A phenylalanine lay exposed on a strand of the target, the S-Ena type endospore appendage from Bacillaceae, amid aliphatic and charged side chains and neighboring loops. A nanobody of 120 residues was modelled against this surface.

Target sequence: MKVNIPTEMSGPIVCNSTCGNLLLTDQVPSLKIWKARISMDATVTISVFNSAMSTASVRVLVNRNDESPVEFSVPSGNTLSATVDAAESIIVFGIDTGRTEGKYYLEVCFPVICDDKRKKKKINKKNATRNPAIVK

Starting nanobody sequence: QVQLVESGGGLVQAGGSLRLSCAASGFISRYVIMNWFRRAPGKEREFVAAISRFDDRTFYTDSVQGRFTISRDHAKNTVSLQMNSLRPEDTAVYYCAAGNYFPGIDPDYWGQGTRVTVSA

Backbone model:
Amino acid sequence: MKVNIPTEMSGPIVCNSTCGNLLLTDQVPSLKIWKARISMDATVTISVFNSAMSTASVRVLVNRNDESPVEFSVPSGNTLSATVDAAESIIVFGIDTGRTEGKYYLEVCFPVICDDKRKKKKINKKNATRNPAIVK
Amino acid sequence: QVQLVESGGGLVQAGGSLRLSCAASGFISRYVIMNWFRRAPGKEREFVAAISRFDDRTFYTDSVQGRFTISRDHAKNTVSLQMNSLRPEDTAVYYCAAGNYFPGIDPDYWGQGTRVTVSA
């Protein structure tokens, strides 16, 4: 409940984390591994490990809302991390031709905003409320 | 927030040369791959050339390999396409496009294009 603007204007901070594998090749030279929702105001911590078996470095690009991106390269055999405010998306890109293997860890933290307006959106076009016996 | 403006198009005789430029403004550093595409009359847009700002690697479609050269001006955020030994088949509107995937794949932002006409 929000009657007046309280002295503590920010809502609770929610943090989610994920990890995944990276494989970058000539056929898949880049991956967009994360994209923010509109108005998310996210702070991300991205950690990228590049295997010693890789033939090239991985370039990490963190785009930000209305600011210059944060970029860094991870040489093979190393792990590097960055924490970035106002993050919009994260792209990883293999530098040079070859094969790059690795892993990433991503933590996304953002304030919770009133989001009851999103409750009325339905997946599968409102037809999800039709008679279930028709949908097989 | 990003603008791409092409220039340098015009009319040229077969065998001649033109140099196209693409001036980028705004947060162009959001994009790694700068592309040139072209659209000939009655055809779909096709990839021509690309350059990566991370390592200056260049990529060309087969029909322009050896005749066209893409380059970057480090100081001006400008990408150029030097077109030599032009043929009537090179007649098209040429577009600059920016993206973050493999060259020629799913550019995120497009310029308005510049017309190149190569007469016999």
């Amino acid at each position: 409940m929000k009657v007046n603007i309280p002295t503590e204007m920010s809502g609770p901070i929610v943090c989610n984390s994920t990890c995944g594998n990276l494989l970058l090749t000539d056929q898949v030279p880049s991956l967009k591994i994360w994209k923010a929702r509109i108005s998310m105001d996210a702070t991300v911590t991205i950690s990228v490990f590049n295997s010693a078996m890789s033939t090239a470095s991985v370039r990490v690009l963190v785009n930000r809302n209305d600011e210059s991106p944060v970029e860094f390269s991870v040489p093979s055999g190393n792990t590097l991390s960055a924490t970035v405010d106002a993050a919009e998306s994260i792209i990883v890109f293999g530098i040079d031709t070859g094969r790059t293997e690795g892993k990433y860890y991503l933590e996304v933290c953002f304030p919770v905003i009133c989001d009851d307006k999103r409750k009325k959106k339905k997946i599968n076009k409102k037809n999800a409320t039709r008679n279930p016996a028709i949908v097989k | 927030q990003v603008q791409l403006v092409e220039s340098g198009g015009g009319l040229v005789q077969a065998g001649g040369s033109l140099r196209l430029s693409c001036a980028a403004s705004g947060f162009i550093s959001r994009y790694v791959i700068m592309n040139w595409f072209r659209r000939a009359p009655g055809k779909e847009r096709e990839f021509v050339a690309a350059i990566s700002r991370f390592d200056d690697r260049t990529f060309y479609t087969d029909s322009v390999q050896g005749r066209f050269t893409i380059s970057r001006d480090h100081a001006k955020n400008t990408v150029s396409l030097q077109m030599n030994s032009l043929r009537p088949e090179d007649t098209a509107v040429y577009y600059c496009a920016a993206g973050n995937y493999f060259p020629g794949i799913d550019p995120d932002y497009w310029g308005q294009g510049t017309r190149v006409t190569v007469s016999a």

Numbering ran sequentially along each chain, rather than by an antibody scheme. The phenylalanine, target F93, initially met binder V32 and I33 of CDR1 and F54 of CDR2, while CDR3 reached target P29, S30 and I91. Each variant was built from and compared with the incumbent, the best design so far. All structures and outcomes were computed, so they are plausible predictions that no measurement has confirmed.

## Variant 1: positions 29 and 102

S29->D + F102->S was predicted to strengthen binding and became the incumbent. In CDR1, binder residue 29 still rested against target P69. In CDR3, the phenylalanine had leaned on target P29, whereas serine met target V28 and hydrogen-bonded to the target S30 backbone through both main chain and side chain. This polar pairing offered a likely explanation, although neither substitution was tested alone.

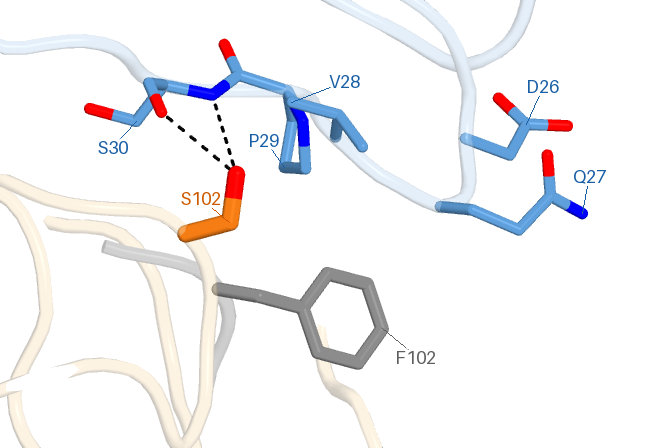
F102->S beside target V28, P29 and S30, with the old side chain in gray, the new one in orange and target residues in blue. These views use one predicted model apiece and draw its polar contacts as dashes; a bond that most other predictions lack is treated as absent in the text.

## Variant 2: position 101

Y101->G brought a predicted gain and was carried forward. The CDR3 tyrosine had packed against target K32, while glycine only grazed target S30. The contacts did not explain the improvement, though glycine may have eased strain in the loop.

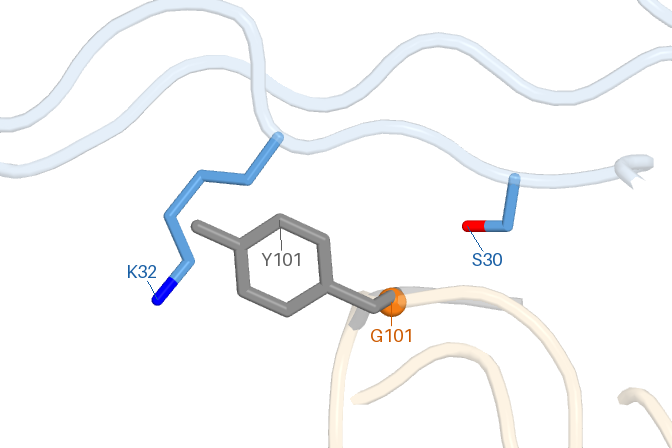
Y101->G near target S30 and K32.

## Variant 3: position 54

F54->T was computed to be strongly unfavorable. The CDR2 ring had spanned target R59, E71 and F93, but threonine reached only F93. Binder S52 and D55 also left that residue, and D55 lost its hydrogen bond to the target D96 backbone. A small polar side chain apparently could not fill this broad patch.

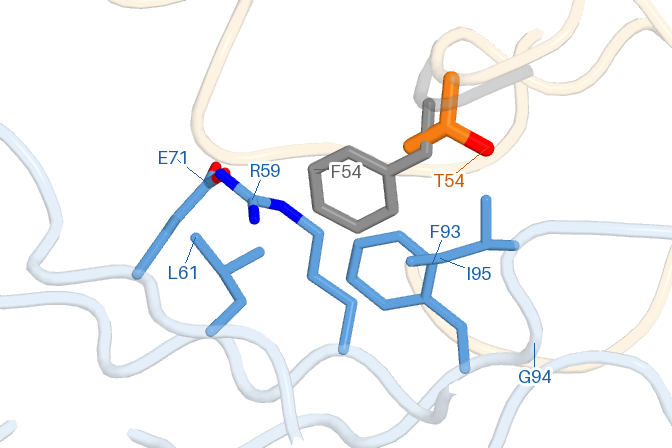
F54->T among target R59, E71 and F93.

## Variant 4: positions 33 and 53

I33->L + R53->I produced a large predicted loss. In CDR1, either side chain at position 33 merely brushed target F93. In CDR2, isoleucine could not replace the arginine's salt bridge to target E71, and binder F54 lost touch with that glutamate too. The missing charge pair was a plausible cause, but was not isolated.

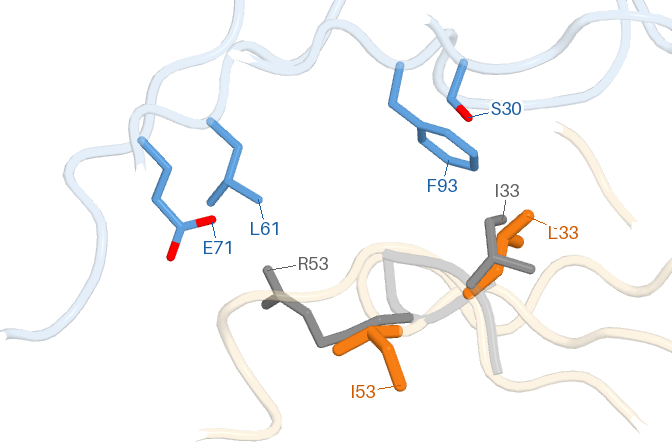
I33->L + R53->I with target S30, E71 and F93.

## Variant 5: position 27

F27->H left predicted binding essentially unchanged and was not retained. The CDR1 phenylalanine had only skimmed target D66, and histidine found no lasting partner, as suited a peripheral position.

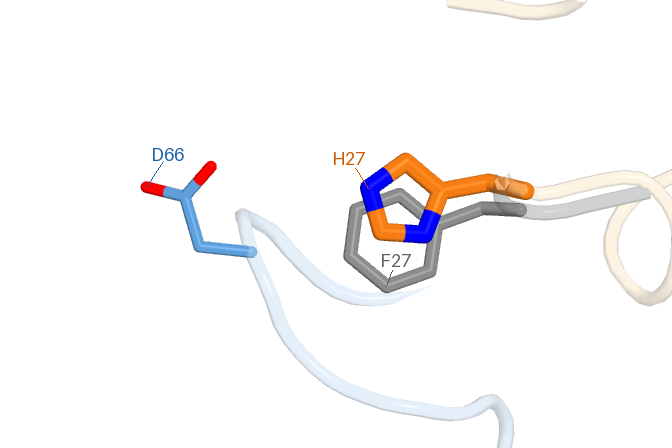
F27->H near target D66.

## Variant 6: position 30

R30->N was predicted to weaken binding. Asparagine preserved this CDR1 residue's packing and main-chain hydrogen bond with target N63, but lost the salt bridge to target E88 and the hydrogen bond to the target R64 backbone. Arginine's length and charge therefore seemed useful.

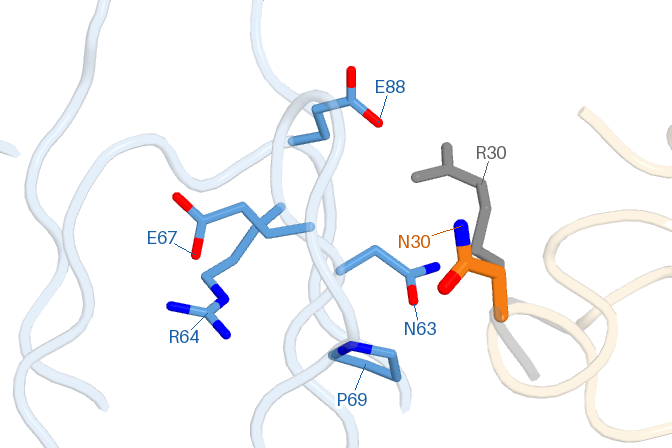
R30->N beside target N63, R64 and E88.

## Variant 7: position 29

D29->Y was computed to be highly unfavorable. The CDR1 aspartate had lain against target P69, but the variant could not be placed reliably on the target. Tyrosine may have been too bulky where serine and aspartate both fitted, although no dependable contacts supported that inference.

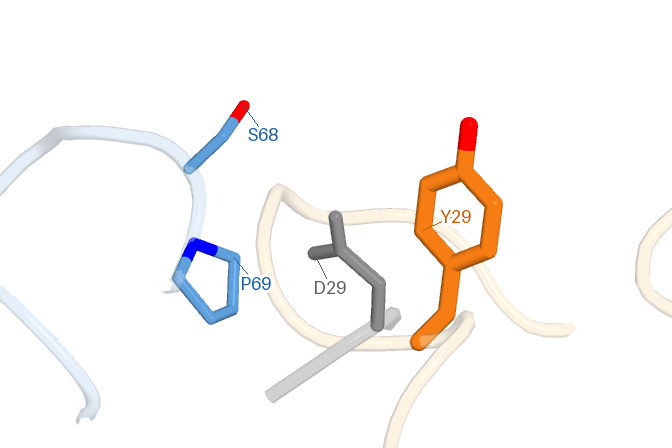
D29->Y laid onto the earlier design's pose, near target S68 and P69.

## Variant 8: position 100

With N100->D came a large predicted loss. This CDR3 residue kept its main-chain hydrogen bond to target S30 and its packing on target I91, and even gained a salt bridge to target K32. However, binder S102 lost its main-chain pairing with target S30, and binder F54 left target E71. Holding a charge against hydrophobic target I91 may have cost more than the bridge repaid.

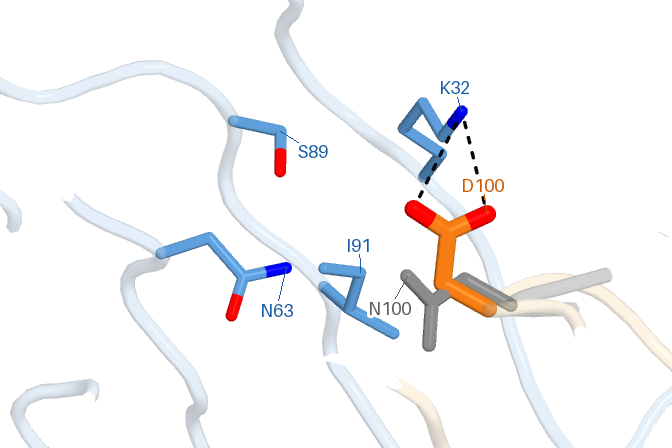
N100->D near target K32 and I91, with the old binder laid onto the new pose.

## Variant 9: position 59

F59->L was computed to be roughly neutral, so the incumbent stood. Leucine gave up the CDR2 ring's contact with target P29. Among other shifts, binder N100 reached target F93 as binder S52 and D55 withdrew from it, so the changes may have balanced out.

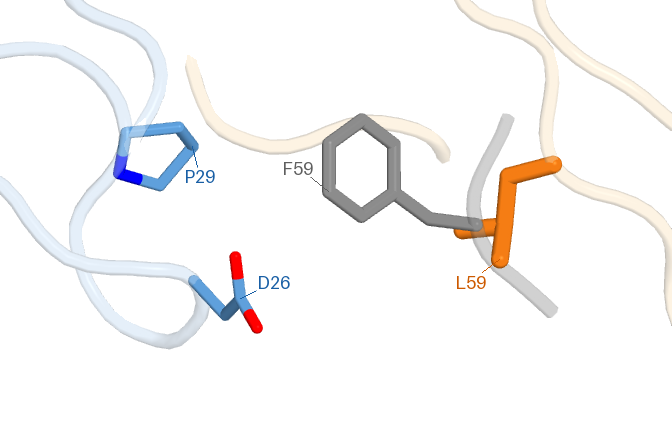
F59->L beside target D26 and P29.

## Variant 10: positions 54 and 100

F54->I + N100->T made little predicted difference and was not adopted. Isoleucine lost target E71 but held target R59 and F93, suggesting that a sizeable aliphatic group could stand in for the ring. Threonine kept the contacts with target S30 and I91 and hydrogen-bonded to target K32 without adding charge. Compensation between the substitutions remained possible.

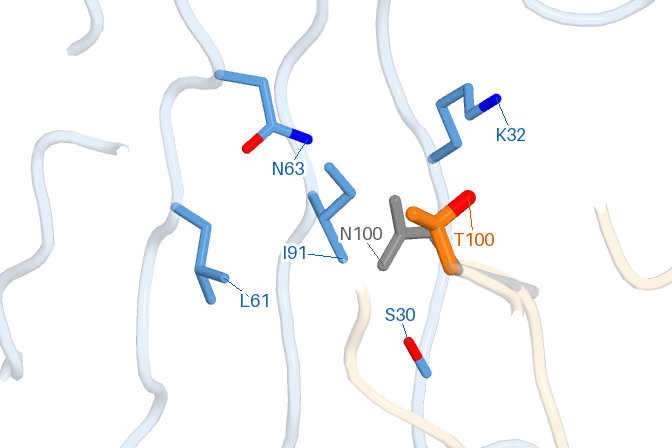
N100->T with target S30, K32 and I91.

## Variant 11: positions 33 and 52

I33->F + S52->Q was computed to be favorable, giving a new incumbent. Where isoleucine had scarcely reached the target, the larger CDR1 ring settled on target P29 and S30. In CDR2, glutamine stayed against target F93 and was long enough to hydrogen-bond to the target G94 backbone, which binder R57 released. Binder F54 exchanged target E71 for I95. Both substitutions plausibly closed gaps, but their contributions were not separated.

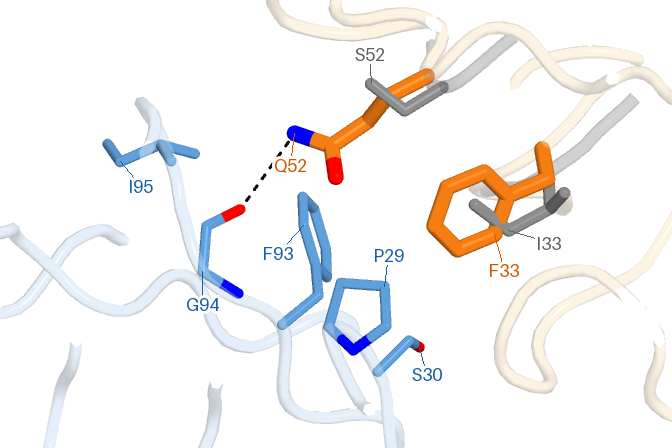
I33->F + S52->Q with target P29, S30, F93 and G94.

## Variant 12: position 55

D55->S led to a predicted loss. The CDR2 aspartate had hydrogen-bonded to the backbone of target D96 despite their like charges. Serine instead touched target I95, while binder F54 slipped off target R59 and I95. The hydrogen bond apparently outweighed the repulsion.

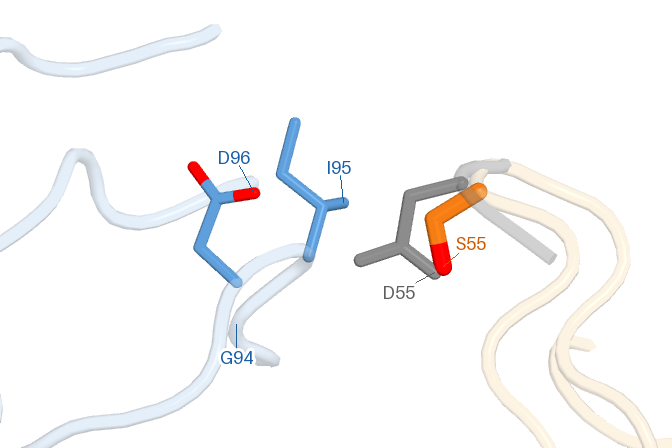
D55->S beside target G94, I95 and D96.

## Variant 13: positions 100 and 102

N100->D + S102->K was predicted to weaken binding. Aspartate again paired with target K32, but this time lost the main-chain hydrogen bond to target S30. Lysine bonded to target S30 through its own backbone, without serine's side-chain bond or packing on target P29. Either substitution could have unsettled CDR3.

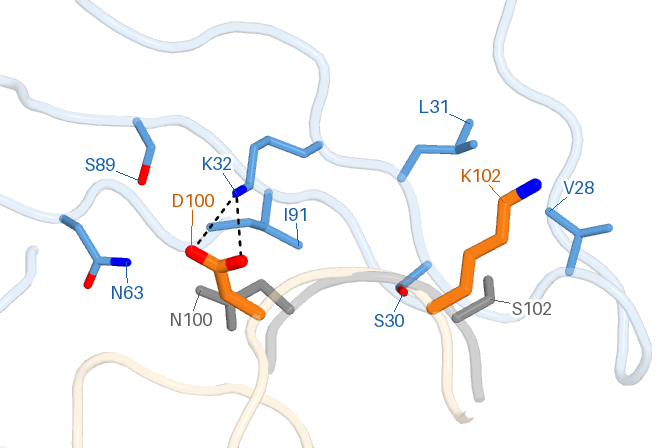
N100->D + S102->K near target S30, K32 and I91.

## Variant 14: positions 52 and 102

Q52->S + S102->F, which restored the starting residues at both positions, was computed to be markedly unfavorable. Phenylalanine spread over target Q27, V28 and P29, but the hydrogen bonds from these positions to the target G94 and S30 backbones vanished. Binder F33 and P103 also left target P29. The added nonpolar contact seemed a poor exchange.

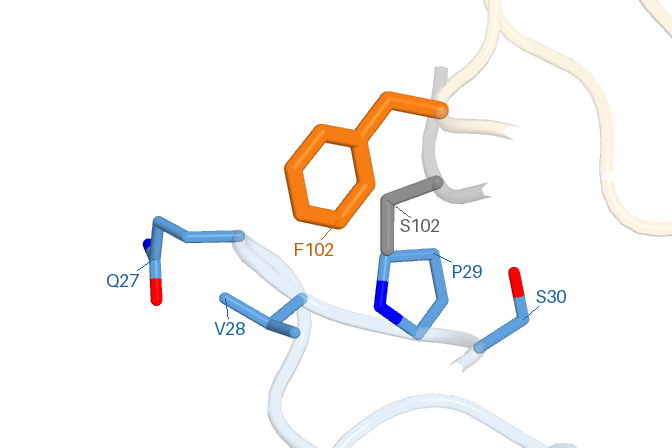
S102->F alongside target Q27, V28, P29 and S30.

## Variant 15: positions 33 and 52

For F33->L + Q52->K, the predicted loss was large. Leucine fell short of target P29 and S30, and binder S102 also lost target P29. Lysine maintained the bond to the target G94 backbone but not the contact with target F93. Reduced packing at either position could have been responsible.

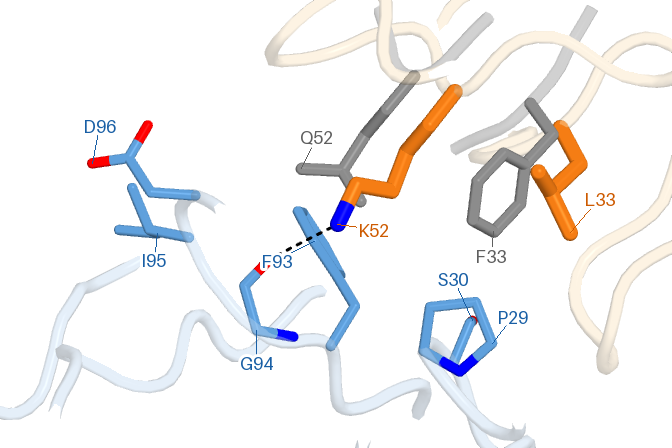
F33->L + Q52->K with target P29, S30, F93 and G94.

## Variant 16: position 55

D55->F was computed to be unfavorable. Like serine, phenylalanine traded the hydrogen bond to the target D96 backbone for contact with target I95. Similar results from such different side chains pointed to the lost bond rather than to size.

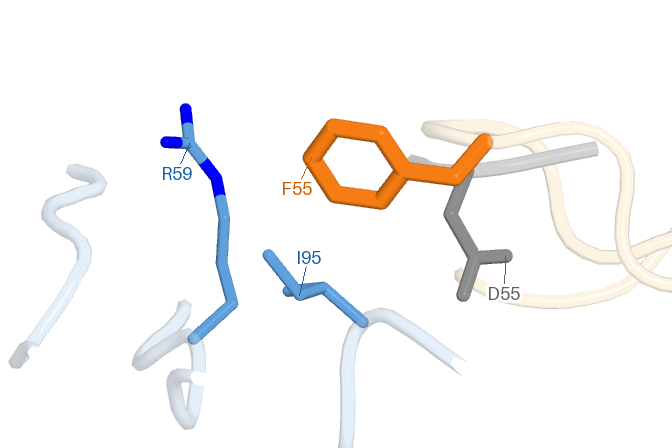
D55->F near target R59 and I95, with the old binder laid onto the new pose.

## The resulting design and the preferences of the site

Variant 11 was the best overall, carrying S29->D + I33->F + S52->Q + Y101->G + F102->S. It represented a large predicted gain over the start, and its interface was modelled with confidence.

Final sequence: QVQLVESGGGLVQAGGSLRLSCAASGFIDRYVFMNWFRRAPGKEREFVAAIQRFDDRTFYTDSVQGRFTISRDHAKNTVSLQMNSLRPEDTAVYYCAAGNGSPGIDPDYWGQGTRVTVSA

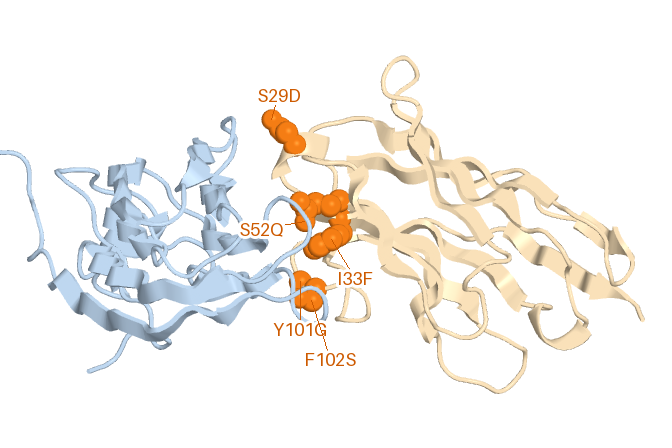
The whole final complex, with the target in pale blue, the binder in pale orange and side chains that differ from the start as orange spheres.

The predictions favored hydrophobic cover over target F93 and P29, provided by binder V32, a large nonpolar residue at 54 and probably an aromatic ring at 33. Around this they favored side chains that bonded to exposed target backbone: binder D55 and, on evidence from paired substitutions, Q52 and S102. Arginine suited binder position 30, facing target E88, and possibly 53. In CDR3, a neutral polar residue suited position 100, and glycine was preferred to tyrosine at 101. Binder positions 27 and 59 tolerated the substitutions tried.

The predictions disfavored binder tyrosine at 29, threonine at 54 and aspartate at 100, even with its added salt bridge. They also argued against giving up the hydrogen bonds at 52, 55 and 102 for more nonpolar contact.